Designing an antibody against a mycobacterial helix-turn-helix regulator

This site sets positively charged arginines beside exposed aromatic rings and acidic helix residues. A binder must cover the rings while finding partners for any charged groups it takes out of water. The target is a helix-turn-helix transcriptional regulator from Mycobacteriales, and the binder is an antibody Fv. All structures and binding effects here are computed, not measured.

Target sequence: MPAPSRSPVTPATREFGRRVAARRHELGLSQERASEIVGVHWTYLGQVERGRRNLSLHNILKIAQGLQIDAGELVSGLPVLAD

Starting Fv: VH: QVQLPESGPRLVKPSETLSLTCSVSGESVDSSDAINTWIRQHPGKGLEWIGNIDDLRTTHYSPSLKTRLTISIDTSKNQFYLRLNSATAADTAVYYCARFILDFDEDASITLIKDVWGQGTTVTVSS VL: DIVMTQSPLSLPVTPGEPASISCRSSQSLLDFPDTSFLDWYLQKPGQSPQLLIYLVSNRYSGVPDRFSGSGSGTYFTLKISRVEAEDVGVYYCMQNAKPPLTFGQGTKVEIK

Modelled complex:
Amino acid sequence: MPAPSRSPVTPATREFGRRVAARRHELGLSQERASEIVGVHWTYLGQVERGRRNLSLHNILKIAQGLQIDAGELVSGLPVLAD
Amino acid sequence: QVQLPESGPRLVKPSETLSLTCSVSGESVDSSDAINTWIRQHPGKGLEWIGNIDDLRTTHYSPSLKTRLTISIDTSKNQFYLRLNSATAADTAVYYCARFILDFDEDASITLIKDVWGQGTTVTVSS
Amino acid sequence: DIVMTQSPLSLPVTPGEPASISCRSSQSLLDFPDTSFLDWYLQKPGQSPQLLIYLVSNRYSGVPDRFSGSGSGTYFTLKISRVEAEDVGVYYCMQNAKPPLTFGQGTKVEIK
């Protein structure tokens, strides 16, 4: 039996995810619709919003573009240390 | 070992609300590793996805049921719920709860799925 | 909604012989990250569905290697290299590329 997910939540990924969810809500988008616009799987977007993903730069930029927000706003001031 | 017993009334009258509970044992219902899902199977027919809810209470609903459907979660009881308003005979089915994980690697590969189903509970909608 | 169509719907088999089930989707199941989101389930008589194959070709834990999956895009195949009596039941393909999640009609495999 494979182990459960190994993508732990960190302070940075939690806050990034919160900002992504907040912007999606500002645009009035469901996760299903937002994932189509961004070009990611619907469960991946959900995991990002829950802080479960440590995203590549490419995926950060895809999300920012699809949600019509500067990537800098999504990453500004995020802590680098994980507990 | 994770178990997902479903419970609720086996007979529902037309126009009333169909309400079911999934009791999660062996792990926390609000684990961000899993998505809490309802699926049903009509008599002699295949499987139909109803919807799901995650630990942040984000829901996804089948469009055909959306106007009558509420899925909710109670972390203090380690349970999640199905409520389907205005029941009709077409809602007669075996109802399953399930929890699954689709794990995305940071390099965008997918490596791990967990898939656990309850044993199912039959709900009959009849006068 | 993505419509999933299975063939055949009924598959009588002789133990020891191979079996093949196909599944066609009305839209491509290819999605980020360049993967087709197609799973296969078996529902044995009187039981809940159980996952056999995920993401086209990956066997779930505990699934014998006589089960294999292949395909991409809109057409997928489940193969059983040598059918055993315990393999009877209804096989479903399911797509998880785009909500609502949808299942094929099912293929009933039974011993003839």
């Amino acid at each position: 039996m494979p182990a459960p997910s190994r993508s732990p939540v960190t302070p940075a990924t939690r806050e990034f995810g919160r900002r992504v969810a907040a912007r999606r809500h500002e645009l009035g988008l469901s996760q299903e619709r937002a994932s189509e616009i961004v070009g990611v799987h619907w469960t991946y977007l959900g995991q990002v919003e829950r802080g479960r993903r440590n995203l590549s730069l490419h995926n950060i930029l895809k999300i920012a573009q699809g949600l019509q927000i500067d990537a800098g706003e999504l990453v500004s001031g995020l802590p680098v240390l994980a507990d | 070992q994770v178990q997902l017993p479903e419970s609720g009334p086996r007979l529902v009258k037309p126009s009333e609300t169909l309400s079911l509970t999934c009791s999660v044992s062996g792990e926390s219902v609000d684990s961000s590793d899993a998505i809490n899902t309802w699926i049903r199977q009509h008599p002699g027919k295949g499987l139909e996805w109803i919807g799901n809810i995650d630990d942040l209470r984000t829901t996804h609903y089948s469009p055909s049921l959306k106007t009558r459907l509420t899925i909710s979660i109670d972390t203090s009881k380690n349970q999640f719920y199905l409520r389907l308003n205005s029941a009709t005979a077409a809602d007669t089915a075996v109802y399953y709860c399930a929890r699954f994980i689709l794990d995305f690697d940071e390099d965008a590969s997918i490596t791990l799925i967990k898939d656990v189903w309850g044993q199912g509970t039959t709900v009959t909608v009849s006068s | 909604d993505i419509v999933m169509t299975q063939s055949p719907l009924s598959l009588p088999v002789t133990p020891g012989e191979p079996a093949s089930i196909s599944c066609r989707s009305s839209q491509s199941l290819l999605d980020f990250p360049d993967t087709s989101f197609l799973d296969w389930y078996l529902q044995k008589p009187g039981q809940s569905p159980q996952l056999l194959i995920y993401l086209v070709s990956n066997r779930y834990s505990g699934v014998p290697d006589r089960f294999s999956g292949s395909g991409s895009g809109t057409y997928f195949t489940l193969k059983i290299s040598r059918v055993e009596a315990e393999d009877v039941g209804v096989y479903y393909c399911m797509q998880n590329a785009k909500p609502p999640l949808t299942f094929g009609q099912g293929t009933k495999v039974e011993i003839k």

Antibody residues are labelled HC (heavy chain) or LC (light chain) and numbered sequentially along each chain. Unlabelled residues belong to the target. Each variant is built on the best design so far and compared with it, beginning with the starting Fv.

Variant 1. HC S32R/D33Y is predicted to hurt binding. In CDR-H1, HC S32 hydrogen-bonds to R52 and HC D33 forms a salt bridge with it. The new arginine reaches the S7 backbone but puts positive charge beside R52, while the tyrosine lies against S5, Q47 and R53. HC D55 also loses its salt bridge to R50. Trading attraction for repulsion probably costs more than the new contacts return.

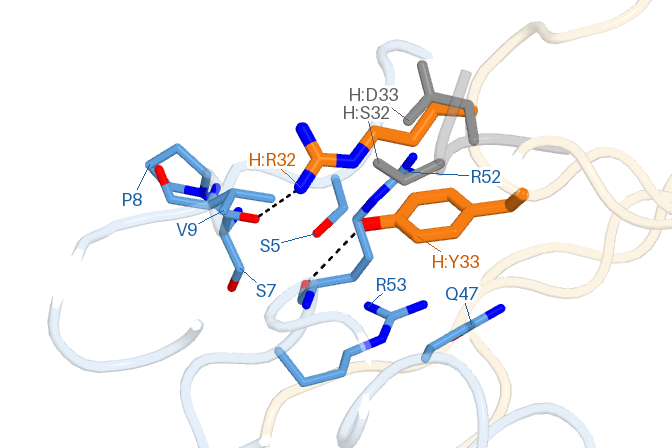
HC S32R/D33Y near target S7, Q47, R52 and R53, with old side chains gray, new ones orange and target residues blue. Throughout, dashed lines are the polar contacts of just the one model drawn; the discussion ignores those that don't recur across predictions.

Variant 2. For HC S32Y/L56S, we'd expect binding on par with the best design so far. The tyrosine gives up the R52 hydrogen bond and rests on P4, while the smaller serine in CDR-H2 still touches R50. That hydrogen bond seems replaceable. The pair is not kept.

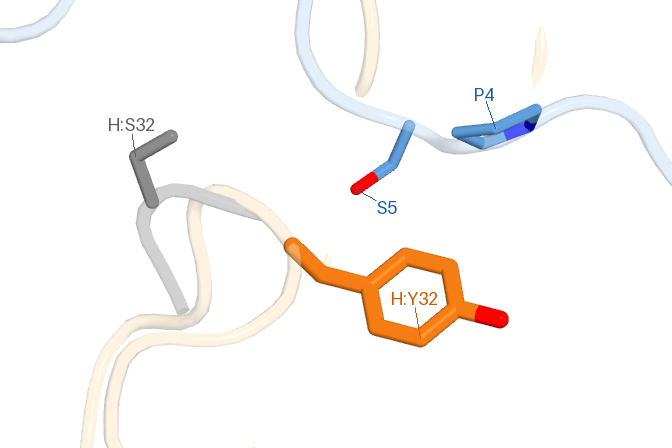
HC S32Y near target P4 and S5, with the old binder overlaid on the new pose.

Variant 3. HC D33E/I35A/E106R makes predicted binding weaker. The longer acid keeps the R52 salt bridge and adds R6. However, the alanine loses a faint contact with R50, and the arginine in CDR-H3 loses the glutamate's contact with N54. Reversing a charge near this arginine-rich surface is a plausible cause.

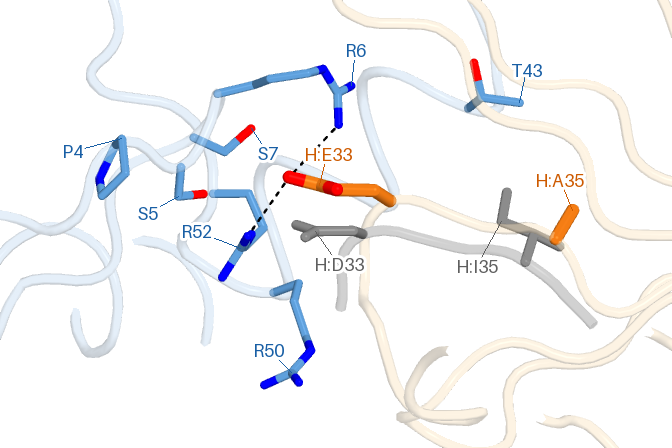
HC D33E/I35A near target R6, R50 and R52.

Variant 4. Applied to the best design so far, HC S32T with LC L101G disfavors binding in the model. Threonine touches R52 without hydrogen-bonding to it. Glycine removes the CDR-L3 leucine that lies against W42, and LC N96 loses its hydrogen bonds to that tryptophan. Since variant 2 tolerates losing the R52 bond, uncovering W42 is the likelier problem.

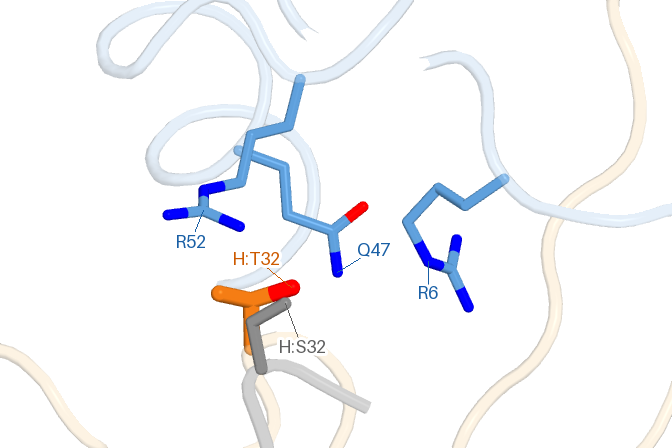
HC S32T near target R6, Q47 and R52, with the old binder overlaid on the new pose.

Variant 5. With HC T58N and LC Y60R/S61N, predicted binding decreases. HC T58 sits against Q31, whereas asparagine only grazes Q31, G46 and R50. Neither CDR-L2 position holds the target before or after. HC D103 and HC F104 lose their polar links to R53, so the effect may be indirect.

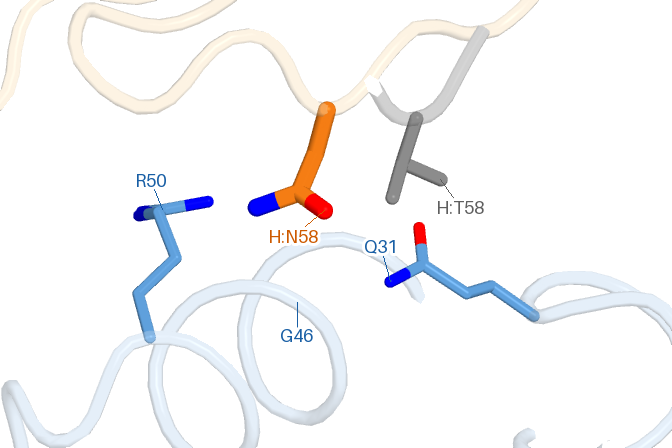
HC T58N near target Q31, G46 and R50.

Variant 6. HC D33N/D103N with LC Y60F is computed to hurt binding. The aspartates form salt bridges with R52 and R53, respectively, and both asparagines make only glancing contacts. LC position 60 stays off the target. Because asparagine keeps roughly aspartate's shape, the result points to the lost negative charge.

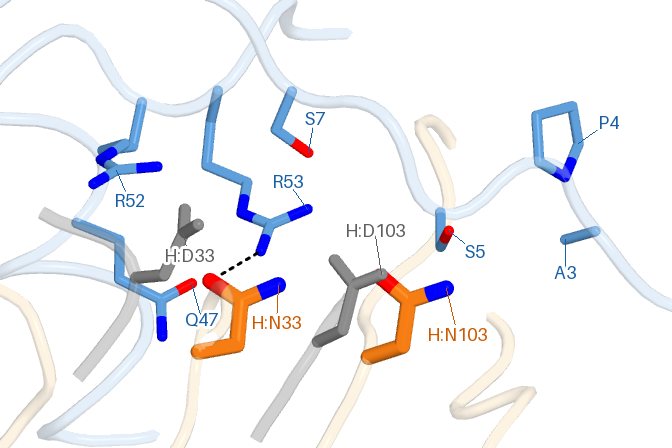
HC D33N/D103N near target S7, Q47, R52 and R53.

Variant 7. For HC D55G/F104M, we'd expect weaker binding. Glycine removes a salt bridge to R50. In CDR-H3, HC F104 spans H41, T43, Y44 and Q47; methionine keeps H41, Y44 and the backbone hydrogen bond to R53, but misses T43 and Q47. A flexible chain probably covers this patch less well than a flat ring, though the missing acid could matter as much.

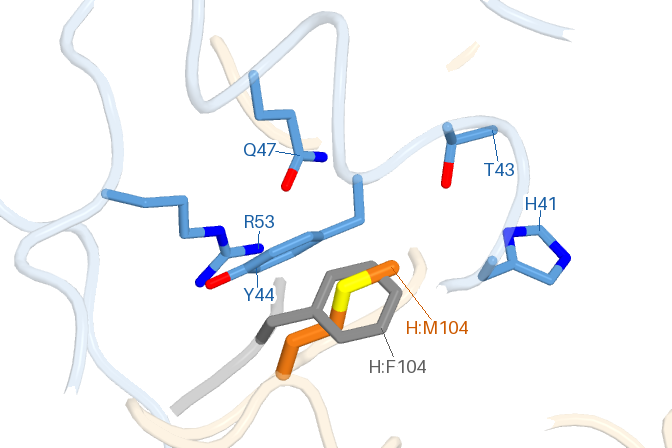
HC F104M near target H41, T43, Y44, Q47 and R53.

Variant 8. LC F32L/S61R weakens binding in the prediction. In CDR-L1, LC F32 nestles against V40, Y44 and N59, while leucine merely brushes G39 and V40. LC position 61 has no steady contact either way. Lost packing in this pose is one explanation, and the added positive charge is another.

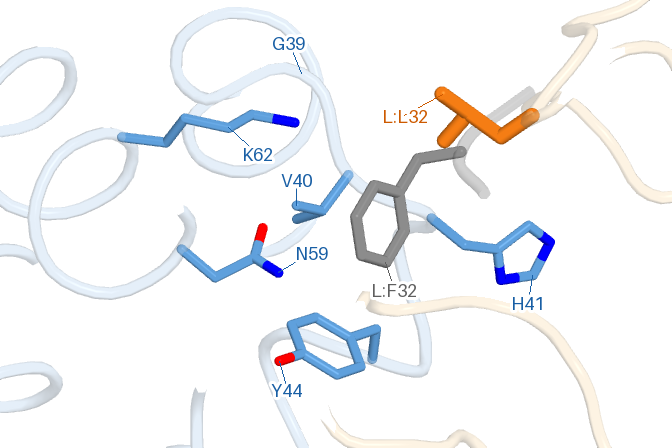
LC F32L near target G39, V40, Y44 and N59.

Variant 9. Introducing LC F32H/F37L is predicted to disfavor binding. Histidine touches G39 in place of V40, Y44 and N59, and leucine scarcely reaches H41, which LC F37 covers. CDR-H3 also loses a hydrogen bond to Q47 and its salt bridge to R53. Replacing both phenylalanines may loosen the fit beyond CDR-L1.

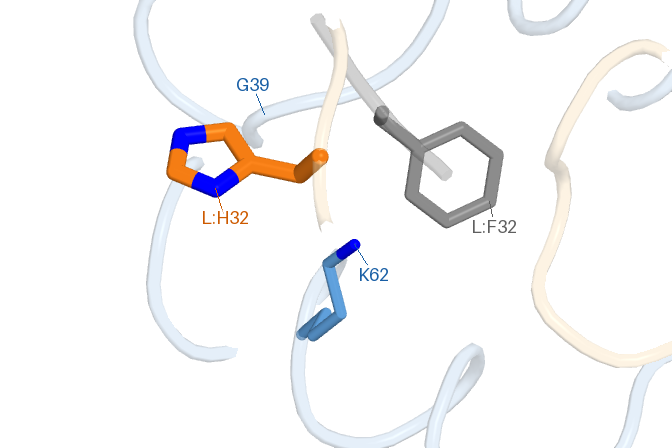
LC F32H near target G39 and K62, with the old binder overlaid on the new pose.

Variant 10. The computed effect of HC D33E/L112W is a decrease in binding. This time the glutamate hydrogen-bonds to S7 and gives up R52. The tryptophan reaches A3 and P4, where leucine has no steady contact. Contacts with the probably mobile N-terminus may be worth little, and keeping a charge evidently does not guarantee keeping its partner.

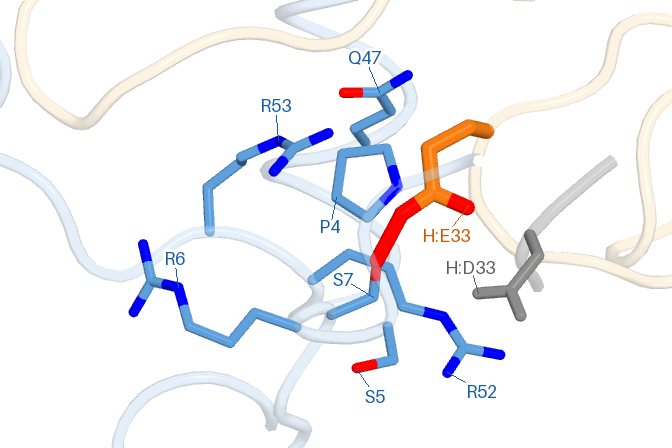
HC D33E near target S7, R52 and R53.

Variant 11. HC D55E/L102V helps predicted binding and becomes the best design so far. Where aspartate pairs with R50, glutamate lies along R50 and forms salt bridges with both it and R52. Valine retains leucine's backbone hydrogen bond to Q47. New backbone hydrogen bonds link HC D30 and HC S32 to R52, and HC D33 to R50. This fuller network probably helps, although neither mutation can be credited alone.

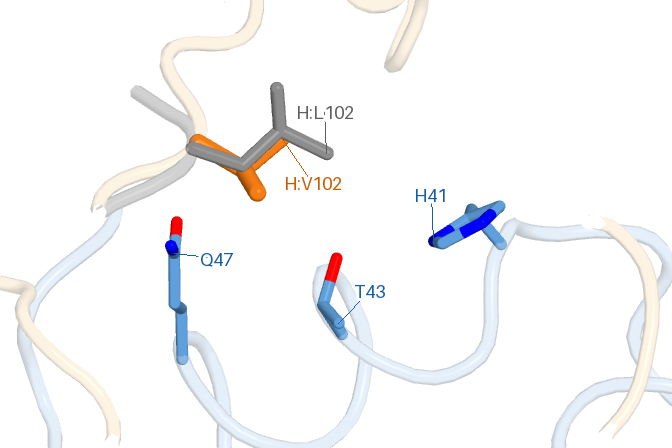
HC L102V near target H41, T43 and Q47.

Variant 12. For HC F104Y/A108V with LC A97E, we'd expect about the same binding. The pose shifts, and tyrosine contacts Q47, R52 and R53, leaving H41, T43 and Y44. Valine only skims Y44, which HC A108 rests against, and the LC position remains marginal near W42. HC E55 loses R52 while HC H60 gains a hydrogen bond to E32, so gains may offset losses. These mutations are not kept.

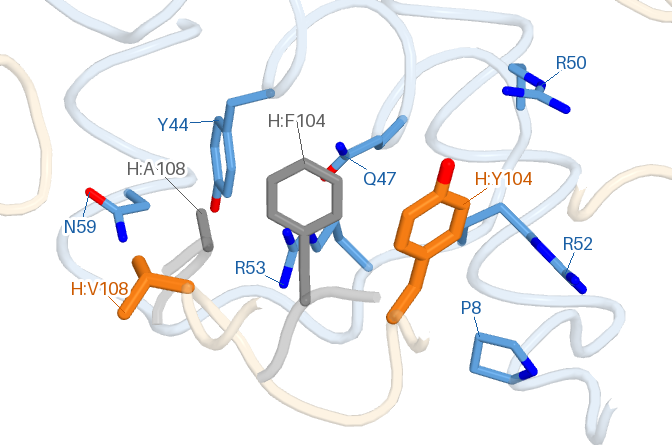
HC F104Y/A108V near target Y44, Q47, R52 and R53, with the old binder overlaid on the new pose.

Variant 13. HC E55D/H60N with LC P99V makes predicted binding much weaker. Aspartate keeps the salt bridges to R50 and R52, and valine keeps proline's contacts with E32 and W42. HC H60, however, hydrogen-bonds to Q31 and presses against E32 and W42, and asparagine retains only a trace of this. Losing that ring is a likely cause, along with the loss of CDR-H1 backbone bonds to R50.

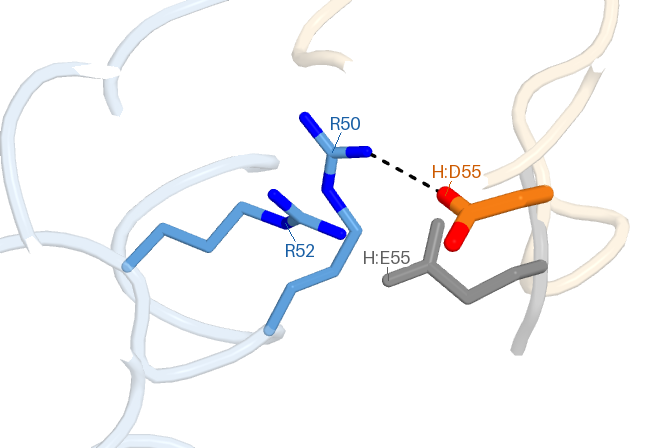
HC E55D near target R50 and R52.

Variant 14. Applied to the best design so far, HC S31D/L56P/F104M strongly disfavors modelled binding. HC position 31 swaps a faint contact with R52 for one with R6. Proline loses leucine's contact with R50, and methionine drops H41 and Q47. CDR-H1 also loses backbone bonds to R50 and R52. Since serine is tolerated at HC position 56, proline's backbone constraint may matter more than its size.

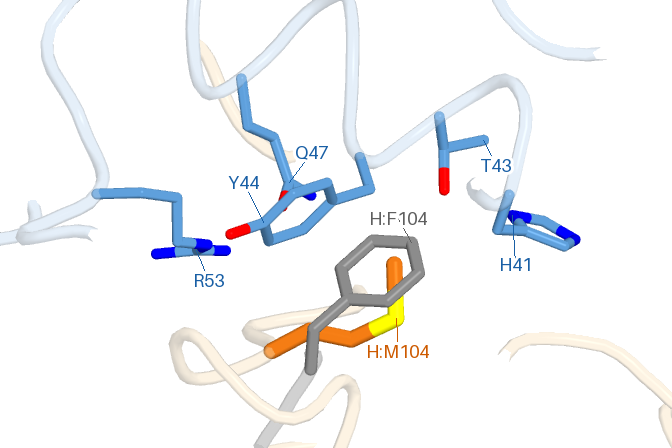
HC F104M near target H41, T43, Y44, Q47 and R53.

Variant 15. With HC L56Q/D103Y and LC P99Y, predicted binding falls sharply. Beforehand, HC L56 touches R50, HC D103 now only grazes R6 and R53, and LC P99 sits against E32 and W42. The variant cannot be placed reliably on the target, so there are no new contacts to explain the result.

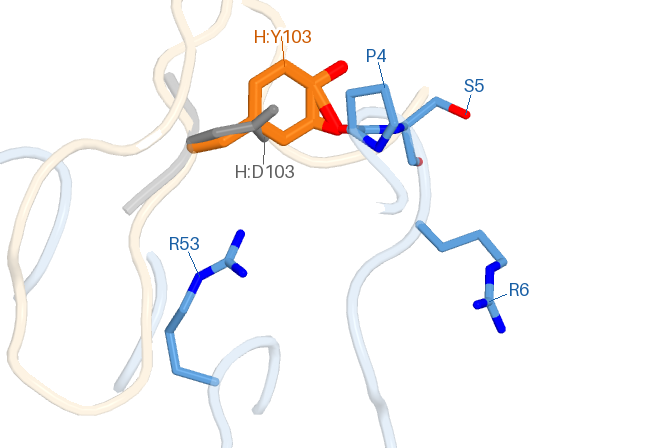
HC D103Y near target R6 and R53, in an uncertain pose.

Variant 16. HC D30S/I110V with LC F32H is predicted to help binding and becomes the best design so far. Serine keeps the backbone hydrogen bond to R52, which needs no particular side chain, while valine loses isoleucine's contact with H41. LC F32 has no steady contact in the design from variant 11, and histidine lightly touches G39, V40 and K62. These contacts do not explain the gain, but LC F32H may have less to lose here than in variant 9.

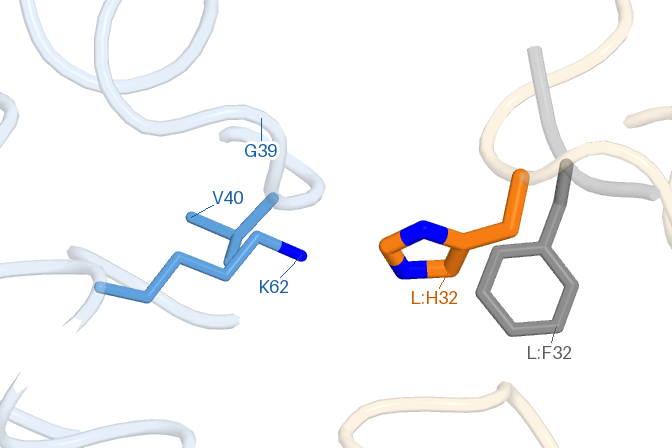
LC F32H near target G39, V40 and K62.

Variant 17. For HC H60N/F104L with LC F37I, we'd expect much weaker binding. Asparagine again loses Q31 and hardly reaches E32 or W42. Leucine keeps Y44 and the backbone bond to R53 but leaves H41, T43 and Q47, while isoleucine only brushes H41. CDR-H1 backbone bonds to R50 also disappear. Removing these rings together probably leaves the target's aromatic patch poorly covered.

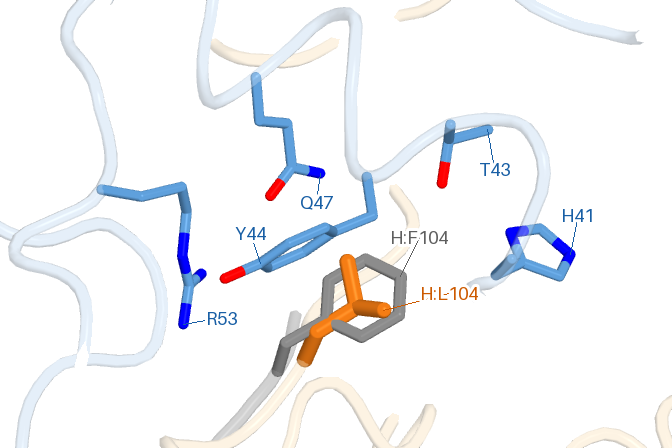
HC F104L near target H41, T43, Y44, Q47 and R53.

The best design overall is variant 16, carrying HC D30S/D55E/L102V/I110V and LC F32H. It is predicted to bind far better than the starting Fv, with moderate confidence in the modelled interface.

Final Fv: VH: QVQLPESGPRLVKPSETLSLTCSVSGESVSSSDAINTWIRQHPGKGLEWIGNIDELRTTHYSPSLKTRLTISIDTSKNQFYLRLNSATAADTAVYYCARFIVDFDEDASVTLIKDVWGQGTTVTVSS VL: DIVMTQSPLSLPVTPGEPASISCRSSQSLLDHPDTSFLDWYLQKPGQSPQLLIYLVSNRYSGVPDRFSGSGSGTYFTLKISRVEAEDVGVYYCMQNAKPPLTFGQGTKVEIK

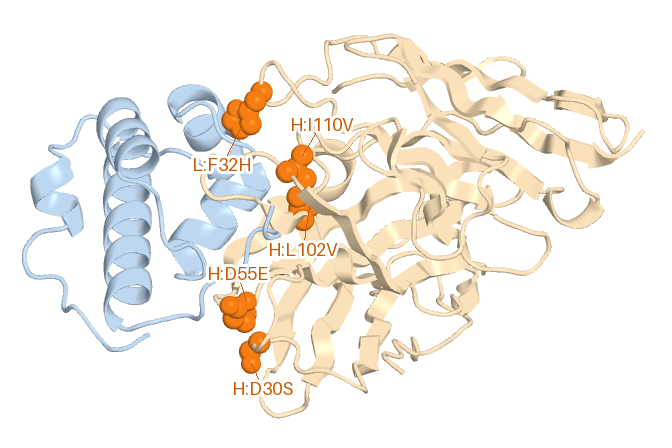
The final complex, with the target pale blue, the binder pale orange and side chains that differ from the start shown as orange spheres.

What does this target want? Every variant combines mutations, so the preferences at single positions are inferences. Around R50 and R52, the predictions favor acids, specifically HC D33 and HC E55, supported by backbone hydrogen bonds from CDR-H1. On the aromatic patch they favor rings: HC F104 across H41, T43, Y44 and Q47, LC F37 against H41, and HC H60 against W42 with a hydrogen bond to Q31. LC P99 and LC L101 supply further nonpolar cover for W42, LC N96 hydrogen-bonds to it, and LC K98 pairs with E36.

The predictions disfavor removing acids or adding positive charge near the arginines, replacing those rings with nonaromatic side chains, putting proline at HC position 56, and stripping side chains from around W42.